The nanobody in these rounds covers a patch of a putative snRNP Sm-like protein that runs from the N-terminal helix, across a neighbouring strand, to the C-terminal tail. This surface mixes hydrophobic side chains and exposed backbone with charged groups. The structures and outcomes are all computed, so however reasonable an effect on binding sounds, it is a prediction and has not been measured.

Target sequence: MADEISTLMTNSKDKVVLLRLRNNKTIQGTLKDFDIHMNLTLENAEDISEENKKQLGKVLLRGDNILAISLPDEESN

Starting nanobody: QVQLVESGGGLVQAGGSLRLSCAASGRTDSINITGWFRQAPGKERDIVAAISIEFGNTYYADSVKGRFTISRDNAKNTVYLQMNSLKPEDTAVYYCNAFYFDPDSRRWSSSWGQGTQVTVSS

Folding the sequences together gives this model.
């Protein structure tokens, strides 16, 4: 079961990802670690929900608070 | 609670093209990422390409970059894999996978299709 998420998350490790959370916030940060439950550790994280970005530093996000995650942007066609 | 049906596989000569389709039904609004994986006999199942439904960005394995394109038709809940410049080493069973958060179990989960065979002859 976890092989597909492990592959995708491994390929995103040390890259910037976007996340949409259940509280309608959008978080951008560098993915440093993950587990099979989608608990994520981000560094240099920012809340970019509003025009004035809010620095969050290092954050741990629980998998059940994540509504959506981006893929790293390597090829777009 | 998400069902996937692949189609479009077949036999094609090297240099040819195929388009695979992955039609989703059920709780399609919960799908986060849809991807294509492939498994040749005696090998591990490897990721080929993926698309994020919310953000629209894509991922491609190095072996298919520039030859394969993943896309989505939101109206049909269908994700496509356009495979161009096919090589014998692309021969495999291709599986569609949907990655989603299941609110009933409060866990991230995935669903697999049954697979579609692609055979590329030299």

Residues are numbered sequentially along each chain, without an antibody numbering scheme. Every replacement is made in the nanobody, whose binding loops are CDR1, CDR2 and CDR3. Each round is compared with the working design, the best so far, which changes only when a variant scores above it.

Q: What happens with phenylalanine in place of Thr58, in CDR2?

A: The variant scores about level with the working design and is not kept. Thr58 hydrogen-bonds to the backbone of the target's Glu75. The ring cannot make that bond and rests against the target's Asn77 instead, apparently an even trade.

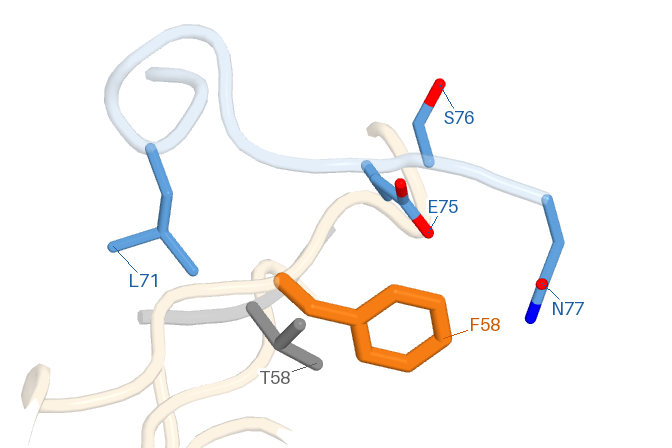
Phenylalanine (orange) replaces Thr58 (gray) near the target's Leu71, Glu75, Ser76 and Asn77 (blue). Throughout, dashed lines are the polar contacts of just the one model drawn; the text goes by what most predictions agree on, which may be fewer bonds.

Q: How does phenylalanine in place of Ile33, in CDR1, fare?

A: It scores below the working design. Ile33 nestles against the target's Leu8 and Leu71, whereas the variant has no reliably predicted placement. Both side chains are hydrophobic, so the ring's size or shape may be the difficulty.

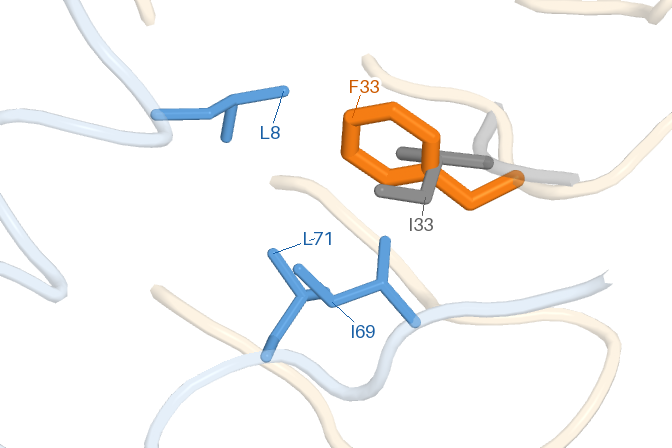
Phenylalanine at 33, overlaid on the earlier pose, with target Leu8, Ile69 and Leu71.

Q: What about threonine in place of both Ile33 and CDR3's Ser110?

A: The pair scores below the working design, and its position on the target is uncertain. Threonine offers the target's leucines less hydrophobic surface than isoleucine, while Ser110 only grazes the target's Glu4. Either replacement could be responsible.

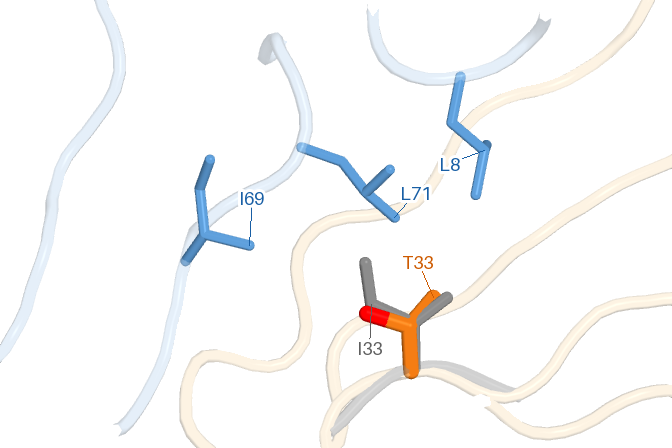
Threonine at 33, overlaid on the earlier pose, with target Leu8, Ile69 and Leu71.

Q: And threonine in place of Ile33, with aspartate in place of CDR2's Ser52?

A: The result is roughly a tie, so the working design stays. The nanobody docks differently, however. Thr33 leaves the leucines and just brushes the target's Arg20. Asp52 has no stable partner, whereas Ser52 touches the target's Leu71 and hydrogen-bonds to its Ile69 backbone. The tie therefore does not show that the original arrangement tolerates these residues.

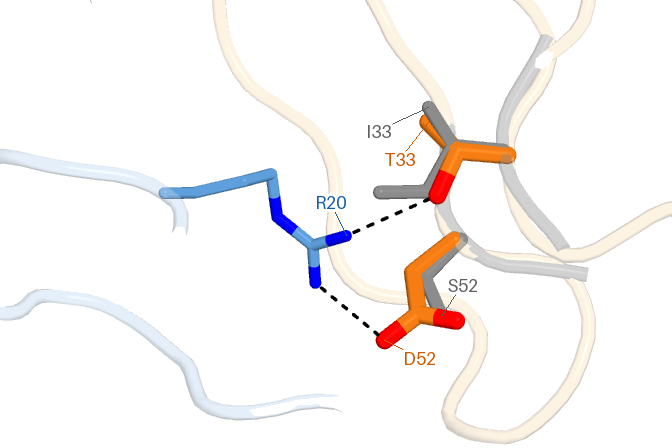
Threonine at 33 and aspartate at 52 with target Arg20, the old binder overlaid on the new pose.

Q: What comes of tyrosine in place of CDR2's Asn57 and threonine in place of CDR3's Arg106?

A: Together they score below the working design, with no dependable model of the complex. Asn57 touches the target's Leu71 and bonds to its backbone, and Arg106 forms a salt bridge with the target's Asp64. Tyrosine may crowd the first site and threonine removes the charge at the second, but the effects cannot be separated.

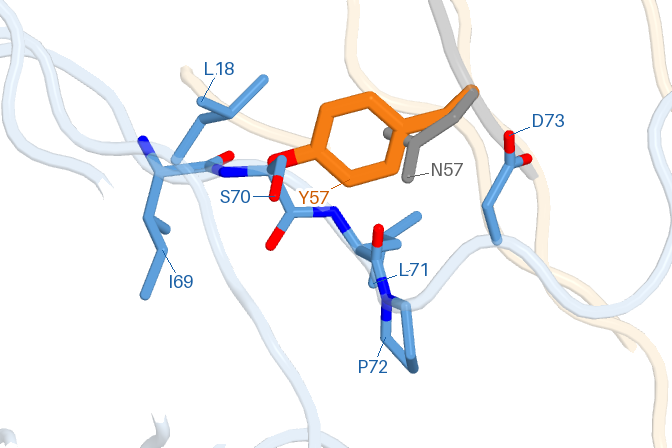
Tyrosine at 57, overlaid on the earlier pose, with target Leu18 and Ile69 through Asp73.

Q: How does CDR3 respond to tryptophan in place of Phe101 and proline in place of Ser110?

A: This variant scores below the working design. Phe101 lies against the target's Asp64 and Ser110 skims its Glu4, but the new contacts cannot be read with confidence. Tryptophan adds bulk and proline restricts the backbone, and this round cannot tell which matters.

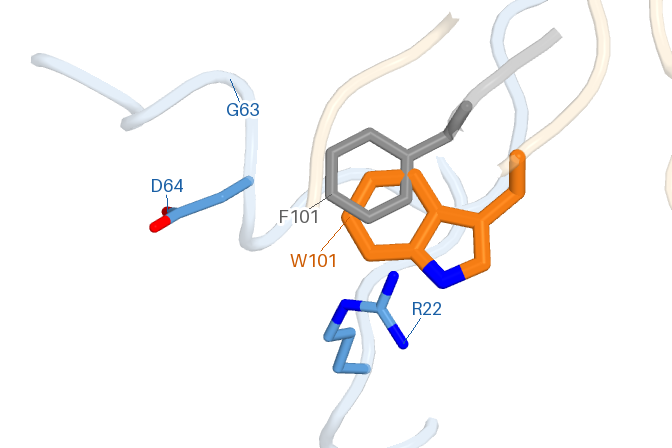
Tryptophan at 101, overlaid on the earlier pose, with target Arg22, Gly63 and Asp64.

Q: What follows from threonine in place of CDR2's Glu54 and tyrosine in place of CDR3's Phe99?

A: The score falls below the working design's, and the docking is unresolved. Threonine cannot reproduce Glu54's salt bridge with the target's Arg20. Tyrosine adds a hydroxyl where Phe99 meets the target's hydrophobic Ile5 and Met38. Both are plausible costs.

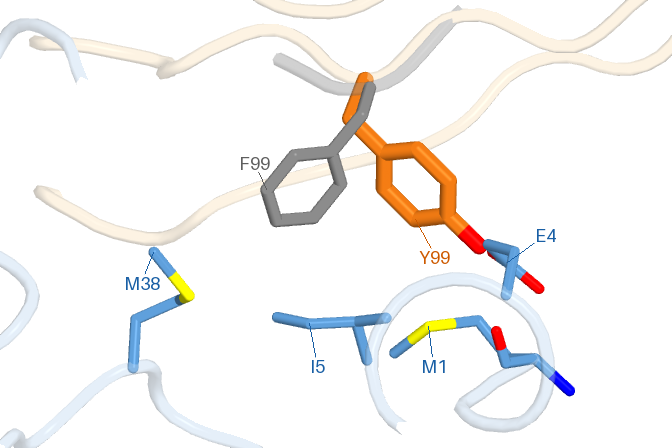
Tyrosine at 99, overlaid on the earlier pose, with target Met1, Glu4, Ile5 and Met38.

Q: What does valine in place of Ser110 do alone?

A: It scores below the working design and leaves no trustworthy pose. Serine's faint contact with the target's Glu4 does not explain this. A hydrophobic, branched residue might disturb CDR3 or sit poorly beside the acid.

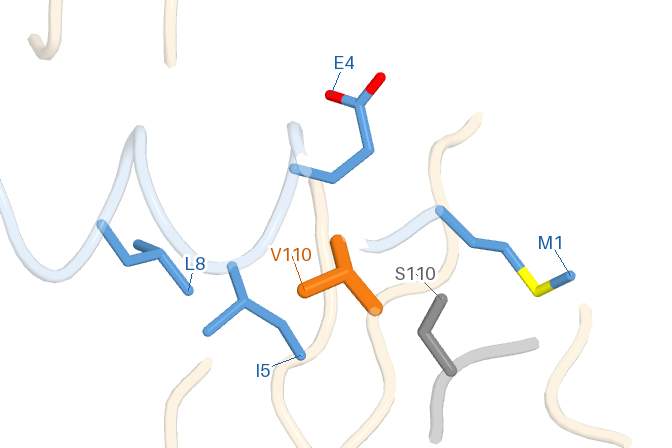
Valine at 110 with target Met1, Glu4, Ile5 and Leu8.

Q: What about methionine in place of Trp108 and asparagine in place of Ser110, both in CDR3?

A: The combination scores below the working design, its placement in doubt. Trp108 covers the target's Met38 and Ile66 and hydrogen-bonds to its Gly63 backbone. Methionine has neither a ring nor a side-chain donor, which may matter, though Asn110 could also contribute.

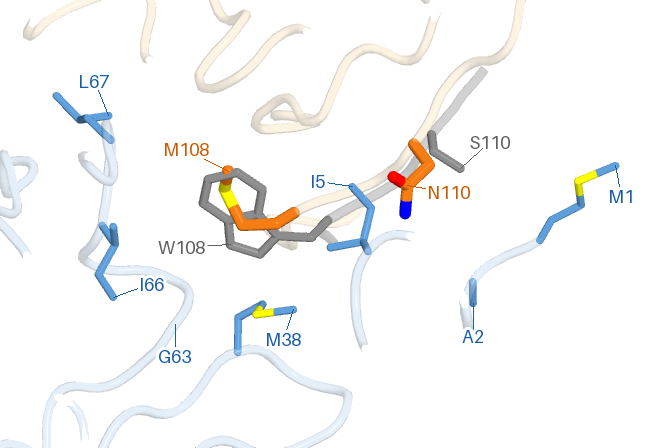
Methionine at 108 and asparagine at 110, with target residues including Met38, Gly63 and Ile66.

Q: How do tryptophan in place of Phe101 and histidine in place of Trp108 fare?

A: They score far above the working design, and both are carried forward. Trp101 lies against the target's Asp64, as phenylalanine does. His108 gives up the target's Ile66 but keeps the Met38 contact and the Gly63 backbone bond, since its smaller ring can also donate a hydrogen bond.

Elsewhere, the nanobody's Ala50 reaches the target's Leu8, while the Arg106 salt bridge and the bonds from Asn32 and Asn57 to the target's Leu67 and Leu71 backbone disappear. These contacts do not account for so large a gain. Perhaps enlarging one ring while shrinking the other improves the fit, but the credit belongs to the pair.

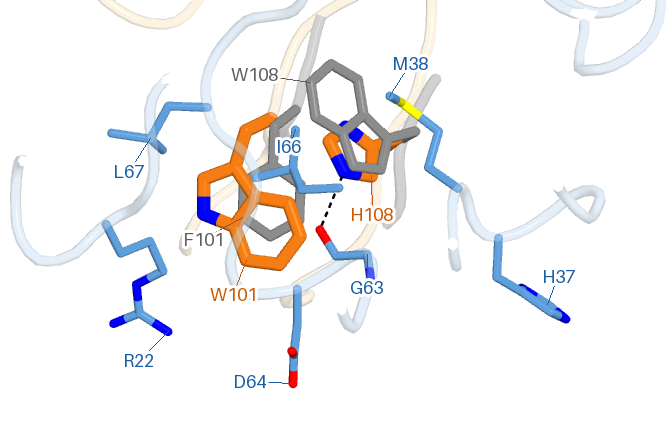
Tryptophan at 101 and histidine at 108, with target residues including Met38, Gly63, Asp64 and Ile66.

Q: What is the effect of methionine in place of Phe55, in CDR2?

A: It scores far below the working design. Phe55 spreads across the target's Leu18, Leu19, Ala68, Ile69 and Ser70, and without it no convincing complex emerges. A flexible chain probably cannot cover this patch as a flat ring does.

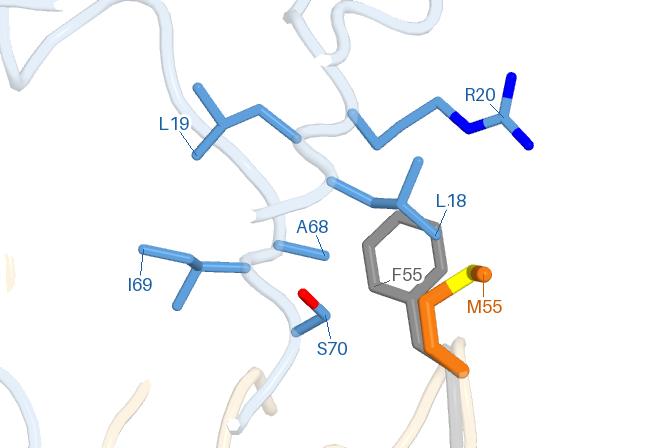
Methionine at 55, overlaid on the earlier pose, with target Leu18 through Arg20 and Ala68 through Ser70.

Q: What happens with asparagine in place of Ser52 and threonine in place of CDR3's Asn97?

A: The pair scores far below the working design and cannot be placed reliably. Ser52 bonds to the target's Ile69 backbone, close against Ser70 and Leu71, and Asn97 touches the target's Glu4. Asparagine may be too long for serine's niche, although Thr97 may share the blame.

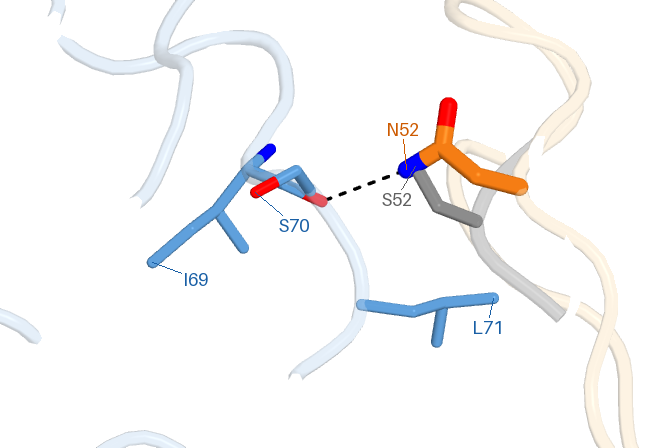
Asparagine at 52 with target Ile69, Ser70 and Leu71.

Q: How does arginine in place of Tyr59, in CDR2, compare?

A: It scores above the working design and takes over that role. Tyr59 leans on the target's Leu8 and Asn11. Arginine keeps both contacts, reaches Leu71 and Glu74, and hydrogen-bonds to the target's Ser12 and to the backbone of Leu8 and Pro72. Its long stem and donor-rich tip seem suited to spanning helix and tail. That apparently outweighs the like charge of the target's nearby Lys15 and the loss of Ile33's contact with Leu8.

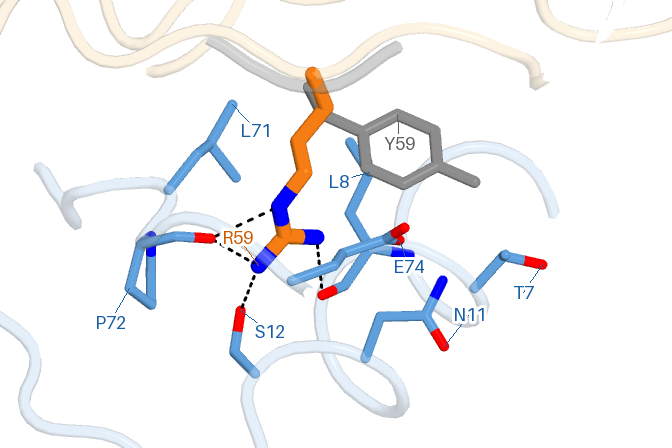
Arginine at 59, with target residues including Leu8, Asn11, Ser12, Pro72 and Glu74.

Q: What does threonine in place of Ser110 do alone?

A: It scores about the same as the working design and is set aside. Ser110 by now hydrogen-bonds to the target's Glu4, while threonine finds no lasting contact. Asn97 also loses Glu4, and the nanobody's Asp62 approaches the target's like-charged Glu74. These changes seem to count for little overall.

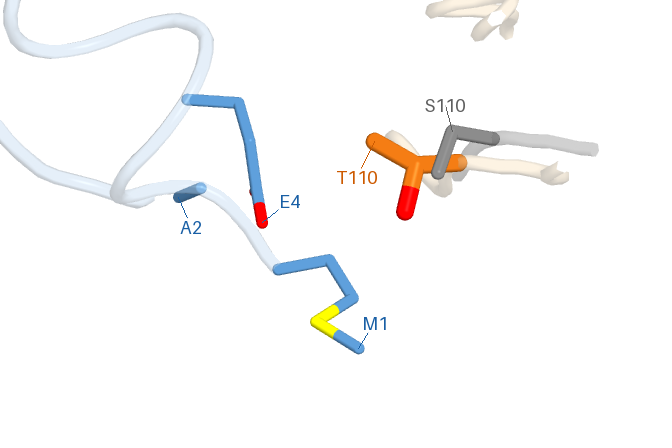
Threonine at 110 with target Met1, Ala2 and Glu4.

Q: What about serine in place of Ile51 and aspartate in place of Glu54, both in CDR2?

A: This variant scores far below the working design, with no credible docking. Aspartate keeps Glu54's charge but may be too short for its salt bridge with the target's Arg20. Ile51 hardly meets the target's Leu71, yet it may support the loop from within, so neither replacement can be singled out.

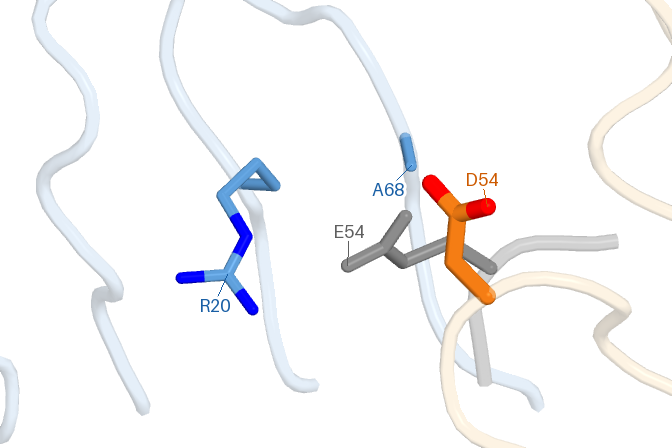
Aspartate at 54 with target Arg20 and Ala68.

Q: What comes of arginine in place of Ser52 and asparagine in place of Phe99?

A: Their score lands far below the working design's, and the pose is uncertain. Arginine puts a long, charged chain where serine bonds to the target's Ile69 backbone. Asparagine removes the ring that covers the target's Ile5 and Met38. Either could upset the interface.

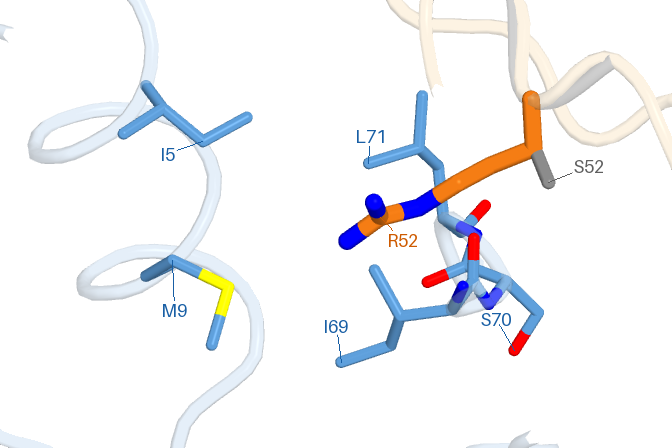
Arginine at 52, overlaid on the earlier pose, with target Ile5, Met9 and Ile69 through Leu71.

Q: How do leucine in place of CDR1's Asn32 and serine in place of Asn57 fare?

A: They score above the working design, and both are adopted. Asn32 at this stage touches the target's Ala68 and bonds to its Ile69 backbone. Leucine gives up that bond and makes hydrophobic contact with Leu67 and Ala68. Ser57 keeps asparagine's contact with the target's Leu71 and restores the bond to its backbone.

Meanwhile, Ile33 gains the target's Ile69, Ser52 loses Leu71, and His108 touches Gly63 without bonding to it. Better hydrophobic coverage and the restored bond could each explain the gain.

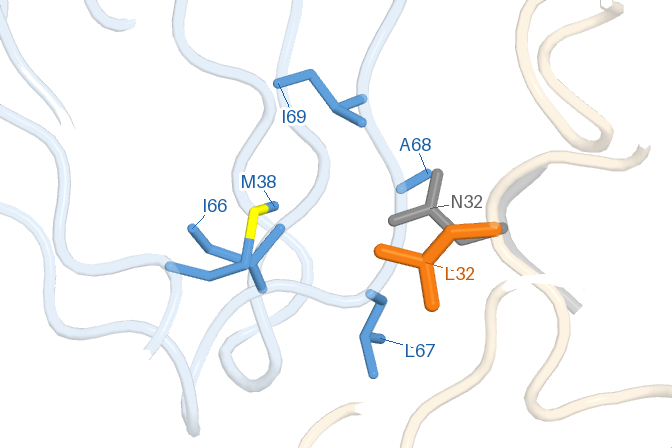
Leucine at 32 with target Met38 and Ile66 through Ile69.

Q: What follows from valine in place of Ser52 and threonine in place of Ser57?

A: The variant scores far below the working design and has no well-defined placement. The serines bond to the target's backbone at Ile69 and Leu71, respectively. Valine lacks a hydroxyl, and both new side chains branch near the main chain, which may crowd the close approach to the target.

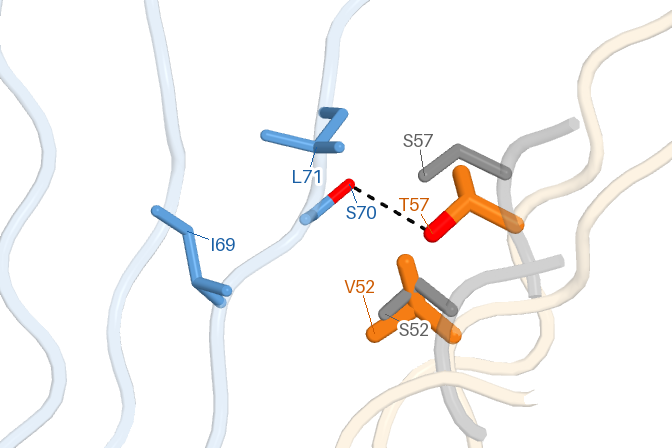
Valine at 52 and threonine at 57, with target Ile69, Ser70 and Leu71.

Q: What is the effect of phenylalanine in place of Leu32?

A: It scores far below the working design. The ring keeps the target's Leu67 and trades Ala68 for Met38 and Ile69. However, Ile33 loses its own contact with Ile69, and Arg59 loses its bond to the target's Ser12. The larger side chain seems to gain contacts by unsettling others.

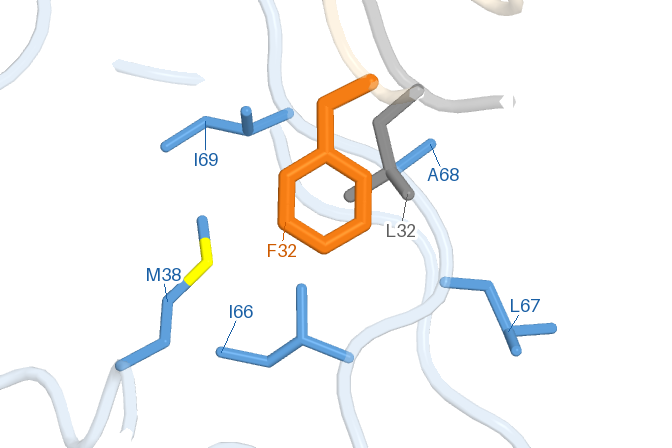
Phenylalanine at 32 with target Met38 and Ile66 through Ile69.

The best design overall carries Leu32, Ser57, Arg59, Trp101 and His108. It scores far above the starting nanobody, and its interface is predicted with confidence.

Final nanobody: QVQLVESGGGLVQAGGSLRLSCAASGRTDSILITGWFRQAPGKERDIVAAISIEFGSTRYADSVKGRFTISRDNAKNTVYLQMNSLKPEDTAVYYCNAFYWDPDSRRHSSSWGQGTQVTVSS

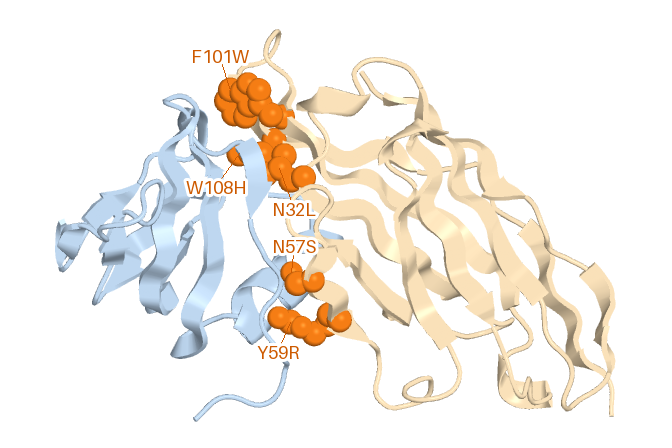
The final complex, with the target pale blue, the nanobody pale orange and the changed side chains as orange spheres.

The predictions favor a binder that lays CDR2 closely along the target's Ile69 to Leu71 stretch. Small serines at nanobody positions 52 and 57 bond to the exposed backbone, Phe55 covers the patch around the target's Leu18 and Ala68, and Glu54 reaches the target's Arg20. Arginine at 59 links helix to tail, bonding to the target's Ser12 and Pro72 backbone and, in the final model, forming a salt bridge with Glu74.

In CDR1, the models prefer medium-sized aliphatic side chains, with Leu32 against the target's Leu67 and Ala68, and Ile33 against its Ile5 and Ile69. In CDR3, they keep Phe99 over the target's Ile5 and Met38, and favor Trp101 paired with His108 beside the target's Asp64, Gly63 and Met38. The nanobody's Ile47 and Ala50 cover the target's Leu8, while framework residues Phe37 and Trp112 meet its Glu4.

Single replacements argue against phenylalanine at 32 or 33, methionine at 55 and valine at 110. Larger residues at 52, shorter ones at 54 and more polar ones at 99 also look unpromising for predicted binding, though that evidence comes only from paired replacements.